# Binder variants against the BRCT domain of Treponema pallidum DNA ligase

Target, the DNA ligase BRCT domain: HVHAPLHGMSFCFSGDLDGMTRAQAIALVQRLGGTVKTAVSTQLTYLVSNDPHGQSRKCQNAVRCGVRIISEHVFLALCTPGT

Starting minibinder and first template: SRLRREFNKLLRALARAKRTGELADISDLVDKADDVTDAAGDPRLDALMERVEATDSVSETLSIIDEHAAIARGIAN

In silico complex, binder last:
Amino acid sequence: HVHAPLHGMSFCFSGDLDGMTRAQAIALVQRLGGTVKTAVSTQLTYLVSNDPHGQSRKCQNAVRCGVRIISEHVFLALCTPGT
Amino acid sequence: SRLRREFNKLLRALARAKRTGELADISDLVDKADDVTDAAGDPRLDALMERVEATDSVSETLSIIDEHAAIARGIAN
Repeated sequence: HVHAPLHGMSFCFSGDLDGMTRAQAIALVQRLGGTVKTAVSTQLTYLVSNDPHGQSRKCQNAVRCGVRIISEHVFLALCTPGT
Repeated sequence: SRLRREFNKLLRALARAKRTGELADISDLVDKADDVTDAAGDPRLDALMERVEATDSVSETLSIIDEHAAIARGIAN
């Protein structure tokens, strides 16, 4: 049976990813039951950024909204939990 | 200049997002608009990005970024 490890979670991407394209990352989130947002809001679960120092507007907004910023590596770990 | 380069990237991203409507292209477009906002340092662009952040509508996002690009063009020229 299909399971959805990202169910109930929403993701926004900021900047380039190292191991995949933005389209591939979005497809991965959606395939695993999550949703993708194009901007940060208080409803967002994670902002994915490889530059977490807060220089982009998205990273600054994540801090302001209380949204956790995670790296691509951490994002990928969420996508493959223990299997 | 830095601003001119970022603005040209924004224009290309905007054209692509309007043509495809794909979420990946909208996501990239918002990133490019943020880059132009950072480069220009103009509070009008900051205010427009706040409106982008407040909407889930693709069509509203595209409309707001059209206005953003018009203002940015004036600053870059």

All structures and all changes in binding were computed, not measured.

## Trial 1: Val30Thr

Binder Val30, in helix 2, rested against target Thr38. The predicted verdict on Val30Thr was improved binding, and the variant became the template. Threonine kept that contact and hydrogen-bonded to the target's Thr38 backbone and Lys58. Its hydroxyl probably satisfied these polar neighbours with little change in shape.

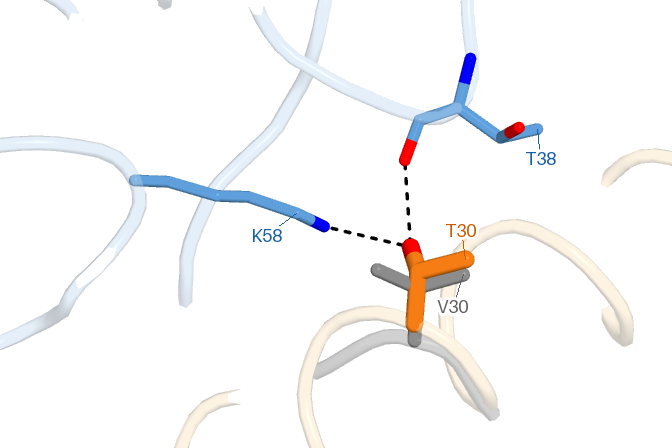
Val30Thr beside target Thr38 and Lys58, with the old side chain gray, the new one orange and target residues blue. In every panel, a dashed line is a polar contact in that particular model; only those that persist from model to model count as bonds in the text.

## Trial 2: Leu23Pro

Binder Leu23, in helix 2, lay against target Ile26, Val36 and Thr38. Carrying Leu23Pro, the binder was expected to attach far less firmly. Proline only grazed target Ile26 and Thr38, and salt bridges to target Arg57 and Lys37 disappeared. It probably left the hydrophobic patch uncovered and may have distorted the helix.

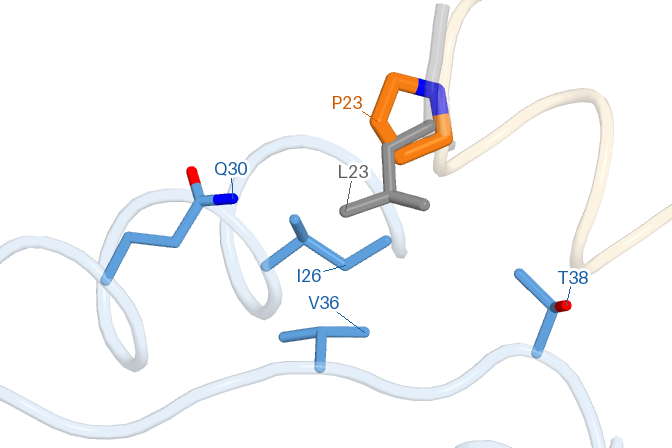
Leu23Pro with target Ile26, Gln30, Val36 and Thr38.

## Trial 3: Thr30Asp

Binder Thr30 hydrogen-bonded to the target's Thr38 backbone and Lys58. Modelling placed Thr30Asp far below the template. Aspartate formed a salt bridge with Lys58 but lost Thr38, suggesting that charge pairing could not substitute for that contact.

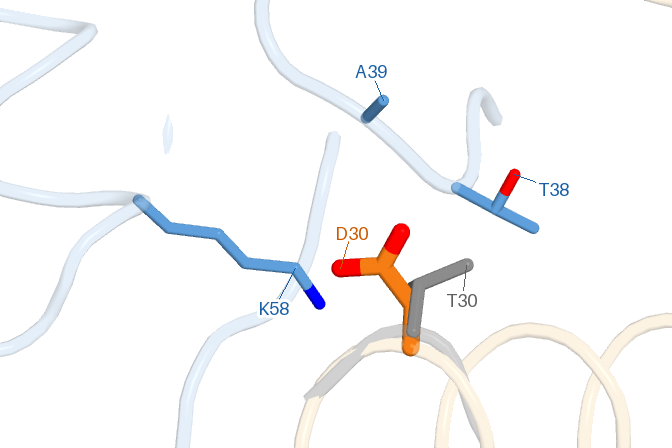
Thr30Asp with target Thr38, Ala39 and Lys58.

## Trial 4: Ser27Gln

Binder Ser27, in helix 2, hydrogen-bonded to target Arg22. The Ser27Gln variant was predicted to bind more weakly than the template. Glutamine reached the backbone of target Phe13 and Lys37, among other gains, but binder Thr30 lost its bond to target Thr38, and binder Glu53 left target Ala39. Accommodating the longer side chain may have displaced more useful contacts.

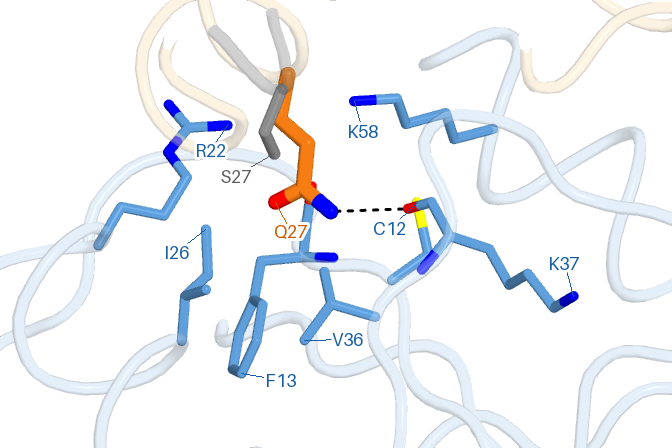
Ser27Gln with nearby target residues, including Phe13, Arg22, Lys37 and Lys58.

## Trial 5: Glu50Asp

Binder Glu50, in helix 3, only brushed target Arg57. Computed binding was diminished by Glu50Asp. The shorter side chain gained a salt bridge with Arg57, so the contacts did not explain the decline.

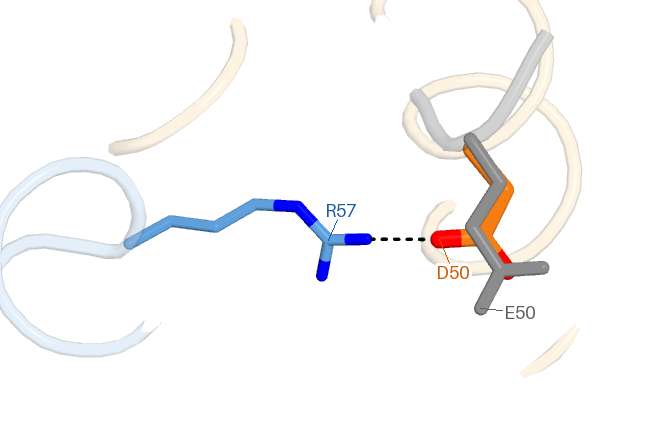
Glu50Asp beside target Arg57.

## Trial 6: Met49Phe

Binder Met49, in helix 3, leaned on target Arg57. The predicted outcome of Met49Phe was a large loss of affinity. Phenylalanine still touched Arg57, but binder Asp34 and Glu53 lost their salt bridges to it, Asp34 bonding to its backbone instead. The rigid ring probably fitted around the arginine less well than flexible methionine.

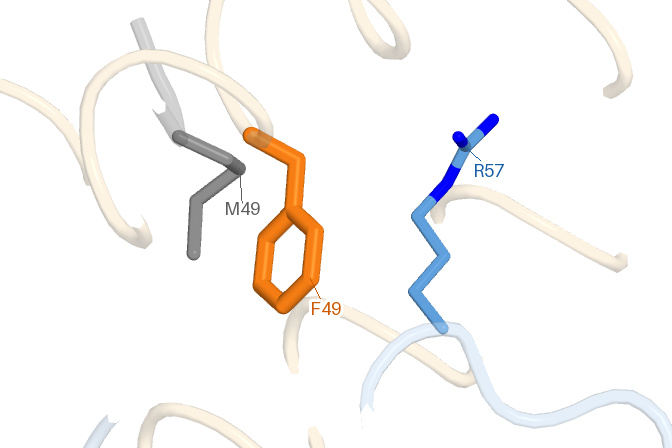
Met49Phe beside target Arg57.

## Trial 7: Ser27Asp

The template's Ser27 held target Arg22 by hydrogen bonding. The computed verdict on Ser27Asp was reduced binding. Aspartate formed salt bridges with target Arg22 and Lys58, but binder Thr30 lost its hydrogen bonds to the target. As with glutamine, a larger residue here seemed to gain contacts at its neighbour's expense.

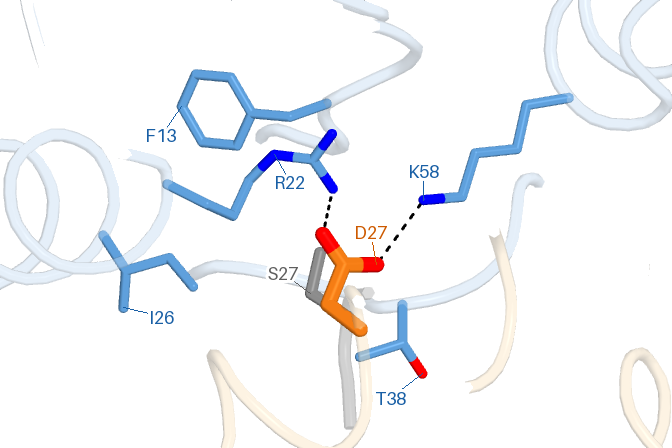
Ser27Asp with nearby target residues, including Arg22, Thr38 and Lys58.

## Trial 8: Asp31Gln and Asp38Thr

In binder helix 2, Asp31 hydrogen-bonded to the target's Gly15 backbone and formed salt bridges with its Arg22 and Lys58, while Asp38 skimmed target Gln55. Carrying Asp31Gln and Asp38Thr, the binder was expected to attach far less firmly. It could not be placed reliably on the target. Losing the charge at position 31 was a plausible cause, but this trial did not separate the replacements.

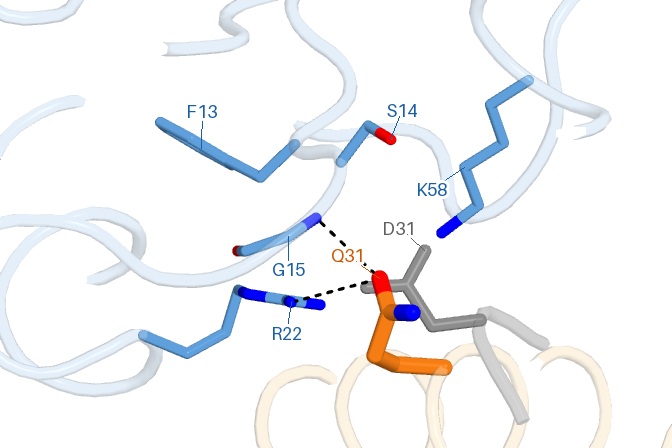
Asp31Gln with nearby target residues, including Gly15, Arg22 and Lys58.

## Trial 9: Asp28Gln and Asp34Gln

Also in helix 2, binder Asp28 hardly reached target Arg22, while binder Asp34 formed a salt bridge with target Arg57. Modelling placed Asp28Gln with Asp34Gln far below the template. No dependable bound arrangement emerged. Removing negative charge opposite these arginines may have weakened the attraction, though neither replacement was tested alone.

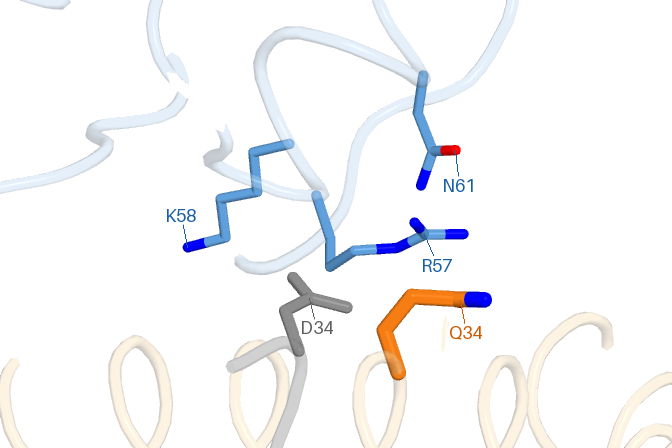
Asp34Gln with target Arg57, Lys58 and Asn61.

## Trial 10: Ile26Val and Asp28Gln

Binder Ile26, in helix 2, sat against target Thr38, and binder Asp28 grazed target Arg22. The variant with Ile26Val and Asp28Gln was predicted to be the stronger binder and became the template. Valine kept the Thr38 contact, and glutamine settled against Arg22. Either could have improved the fit. That Asp28Gln was tolerated here pointed toward Asp34Gln as the likelier problem in trial 9.

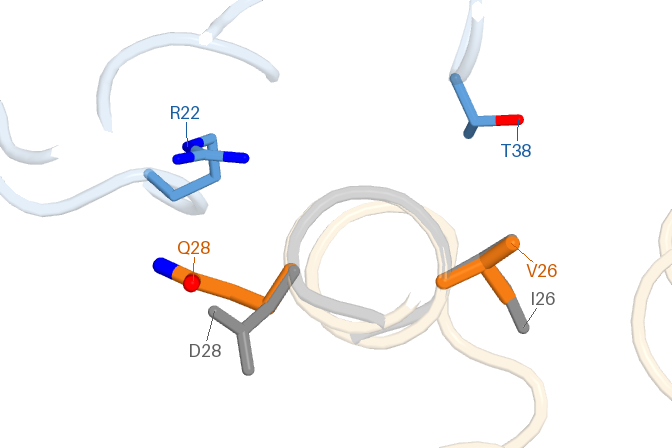
Ile26Val and Asp28Gln with target Arg22 and Thr38.

## Trial 11: Gln28Glu

Binder Gln28 lay along target Arg22. Computed binding was essentially unaffected by Gln28Glu, and the template kept glutamine. Glutamate preserved the contact and added a salt bridge to Arg22, whose benefit may have been offset by the cost of shedding water.

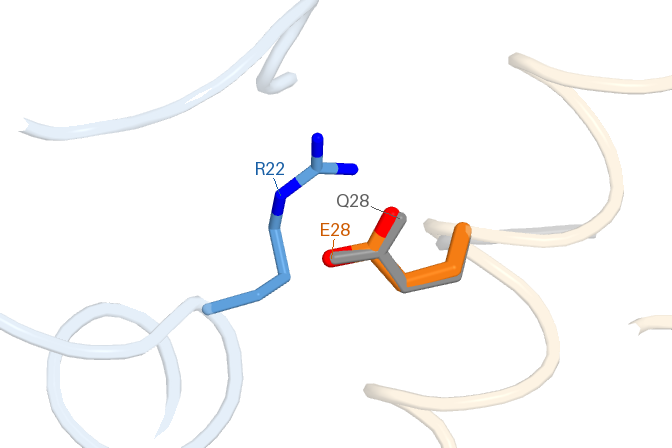
Gln28Glu beside target Arg22.

## Trial 12: Asp31Gln

Binder Asp31 linked target Gly15, Arg22 and Lys58. The predicted outcome of Asp31Gln alone was a large loss of affinity. The binder sat differently, and glutamine merely touched Arg22. The neutral amide apparently could not sustain the polar network, which may also have accounted for trial 8.

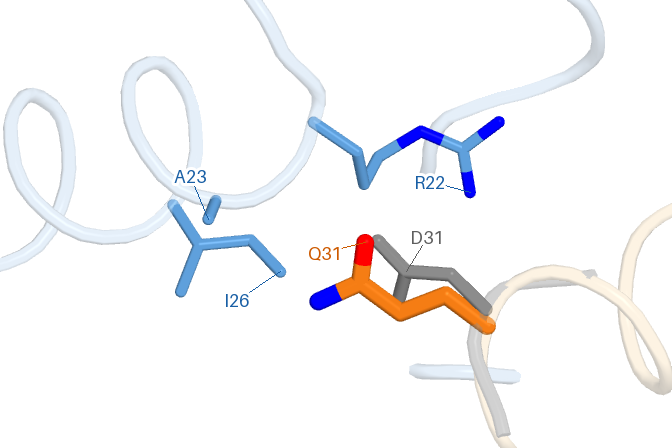
Asp31Gln with target Arg22, Ala23 and Ile26, the old binder laid onto the new pose.

## Trial 13: Asp31Glu

Binder Asp31 paired with target Arg22 and Lys58 beside the Gly15 backbone. The predicted verdict on Asp31Glu was greatly reduced binding. Glutamate kept Gly15 and Arg22 and hydrogen-bonded to target Ser14, but lost the Lys58 salt bridge. Side-chain length therefore seemed to matter as well as charge.

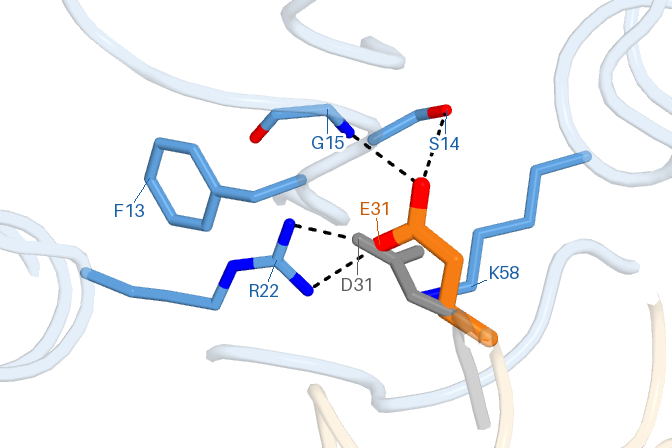
Asp31Glu with target Phe13, Ser14, Gly15, Arg22 and Lys58.

## Trial 14: Asp31Gln and Asp38Trp

Binder Asp31 bridged target Arg22 and Lys58, whereas binder Asp38 scarcely met target Gln55. Carrying Asp31Gln and Asp38Trp, the binder was expected to attach far less firmly. Its position on the target was uncertain. Asp31Gln had been damaging on its own, so tryptophan could only be said to have offered no rescue.

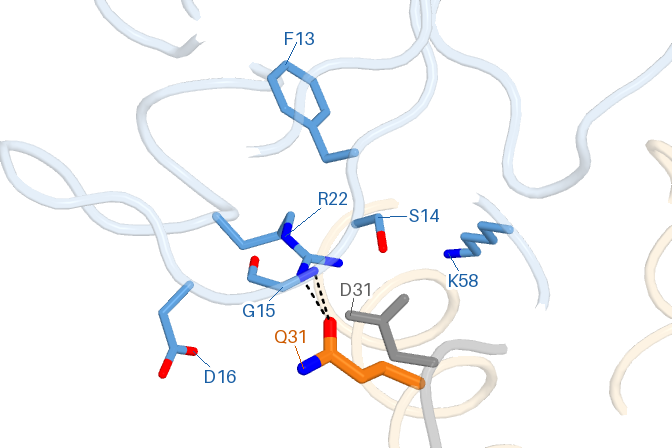
Asp31Gln with nearby target residues, including Gly15, Asp16, Arg22 and Lys58.

## Trial 15: Thr30His

Binder Thr30 hydrogen-bonded to target Thr38 and Lys58. Modelling placed Thr30His above the template, and the replacement was carried forward. Histidine kept the Thr38 backbone bond and nestled against target Thr38, Ala39 and Lys58. The ring's broader contact probably outweighed losing the hydrogen bond to Lys58 and binder Asp34's salt bridge to target Arg57.

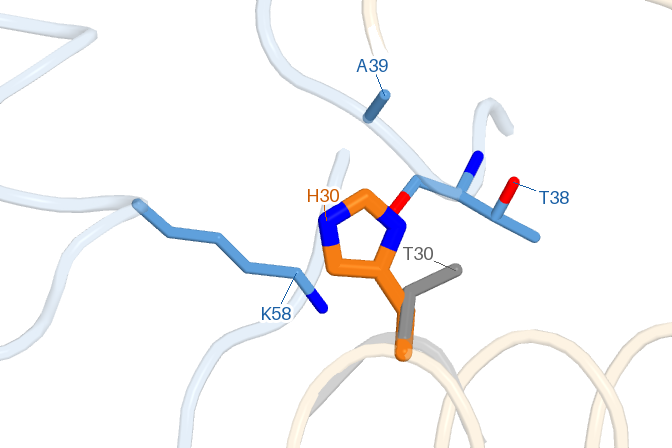
Thr30His with target Thr38, Ala39 and Lys58.

## Trial 16: Ala24Trp

Binder Ala24, in helix 2, touched target Ala23. The Ala24Trp variant was predicted to be much weaker than the template. Tryptophan spread across target Arg22, Ala23 and Ile26, but binder Leu23 and His30 lost their packing against target Thr38. Its bulk may have wedged the helix away.

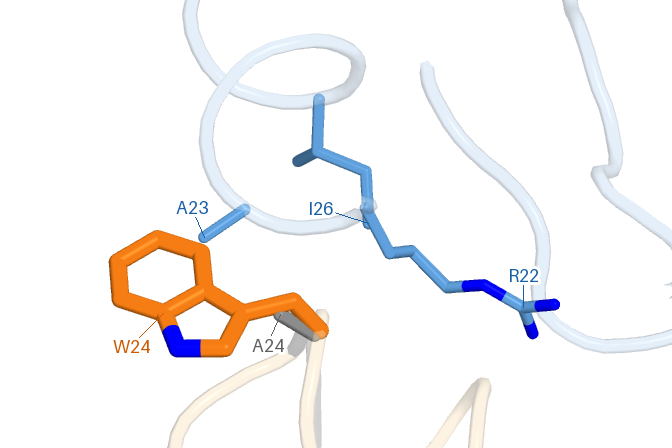
Ala24Trp with target Arg22, Ala23 and Ile26.

## Trial 17: Asp31Thr and Glu53Val

Binder Asp31 engaged target Gly15, Arg22 and Lys58. In helix 3, binder Glu53 touched the target's Ala39, paired with its Arg57 and hydrogen-bonded to its Asn61. The predicted outcome of Asp31Thr with Glu53Val was a large loss of affinity. No trustworthy model of the complex resulted. Each replacement removed a well-connected carboxylate, so either or both could have been responsible.

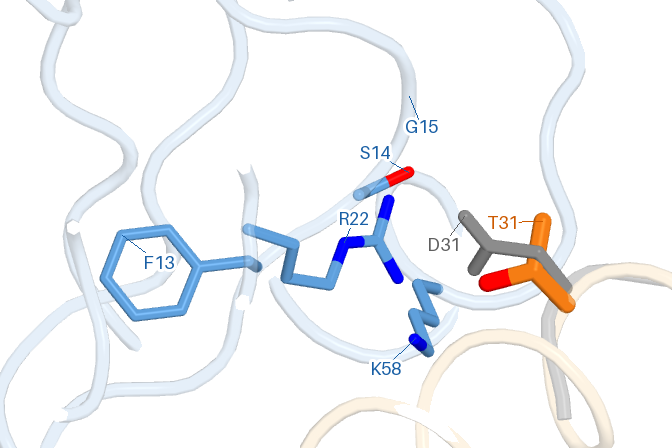
Asp31Thr near target Gly15, Arg22 and Lys58, the variant laid onto the earlier design's pose.

## What the target wants from a binder

The best design came from trial 15. It differed from the start by Ile26Val, Asp28Gln and Val30His, and was predicted to bind far better, with a confidently modelled interface.

Final sequence: SRLRREFNKLLRALARAKRTGELADVSQLHDKADDVTDAAGDPRLDALMERVEATDSVSETLSIIDEHAAIARGIAN

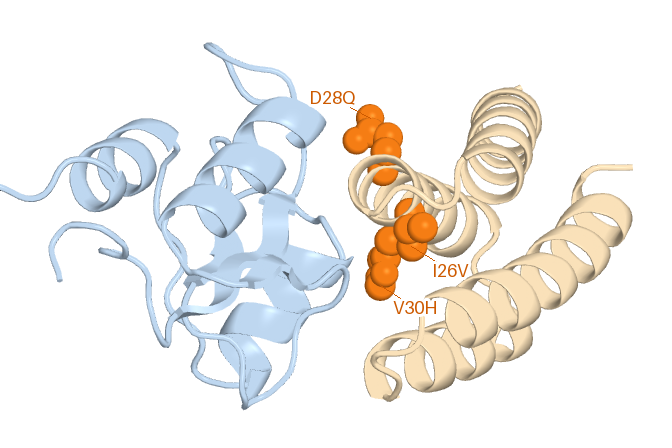
The final complex, with the target pale blue, the binder pale orange and side chains that differ from the start as orange spheres.

On binder helix 2, the predictions favored aspartate at position 31, whose short acidic side chain joined target Gly15, Arg22 and Lys58. At binder position 30 they favored a hydrogen bond to the target's Thr38 backbone, with histidine ahead of threonine. Binder Leu23 covered the hydrophobic patch, small Ala24 and Ser27 fared better than larger residues, and position 28 accepted glutamine or glutamate. Around target Arg57, the favored binder kept flexible Met49 among acidic Asp34, Asp46, Glu50 and Glu53, although of these acids only Glu50 was tested alone.

The predictions disfavored proline at binder position 23, aspartate at 30, bulky rings at 24 and 49, and every tested departure from Asp31. An added salt bridge was no guarantee of better predicted binding, especially when existing contacts with target Thr38 were lost.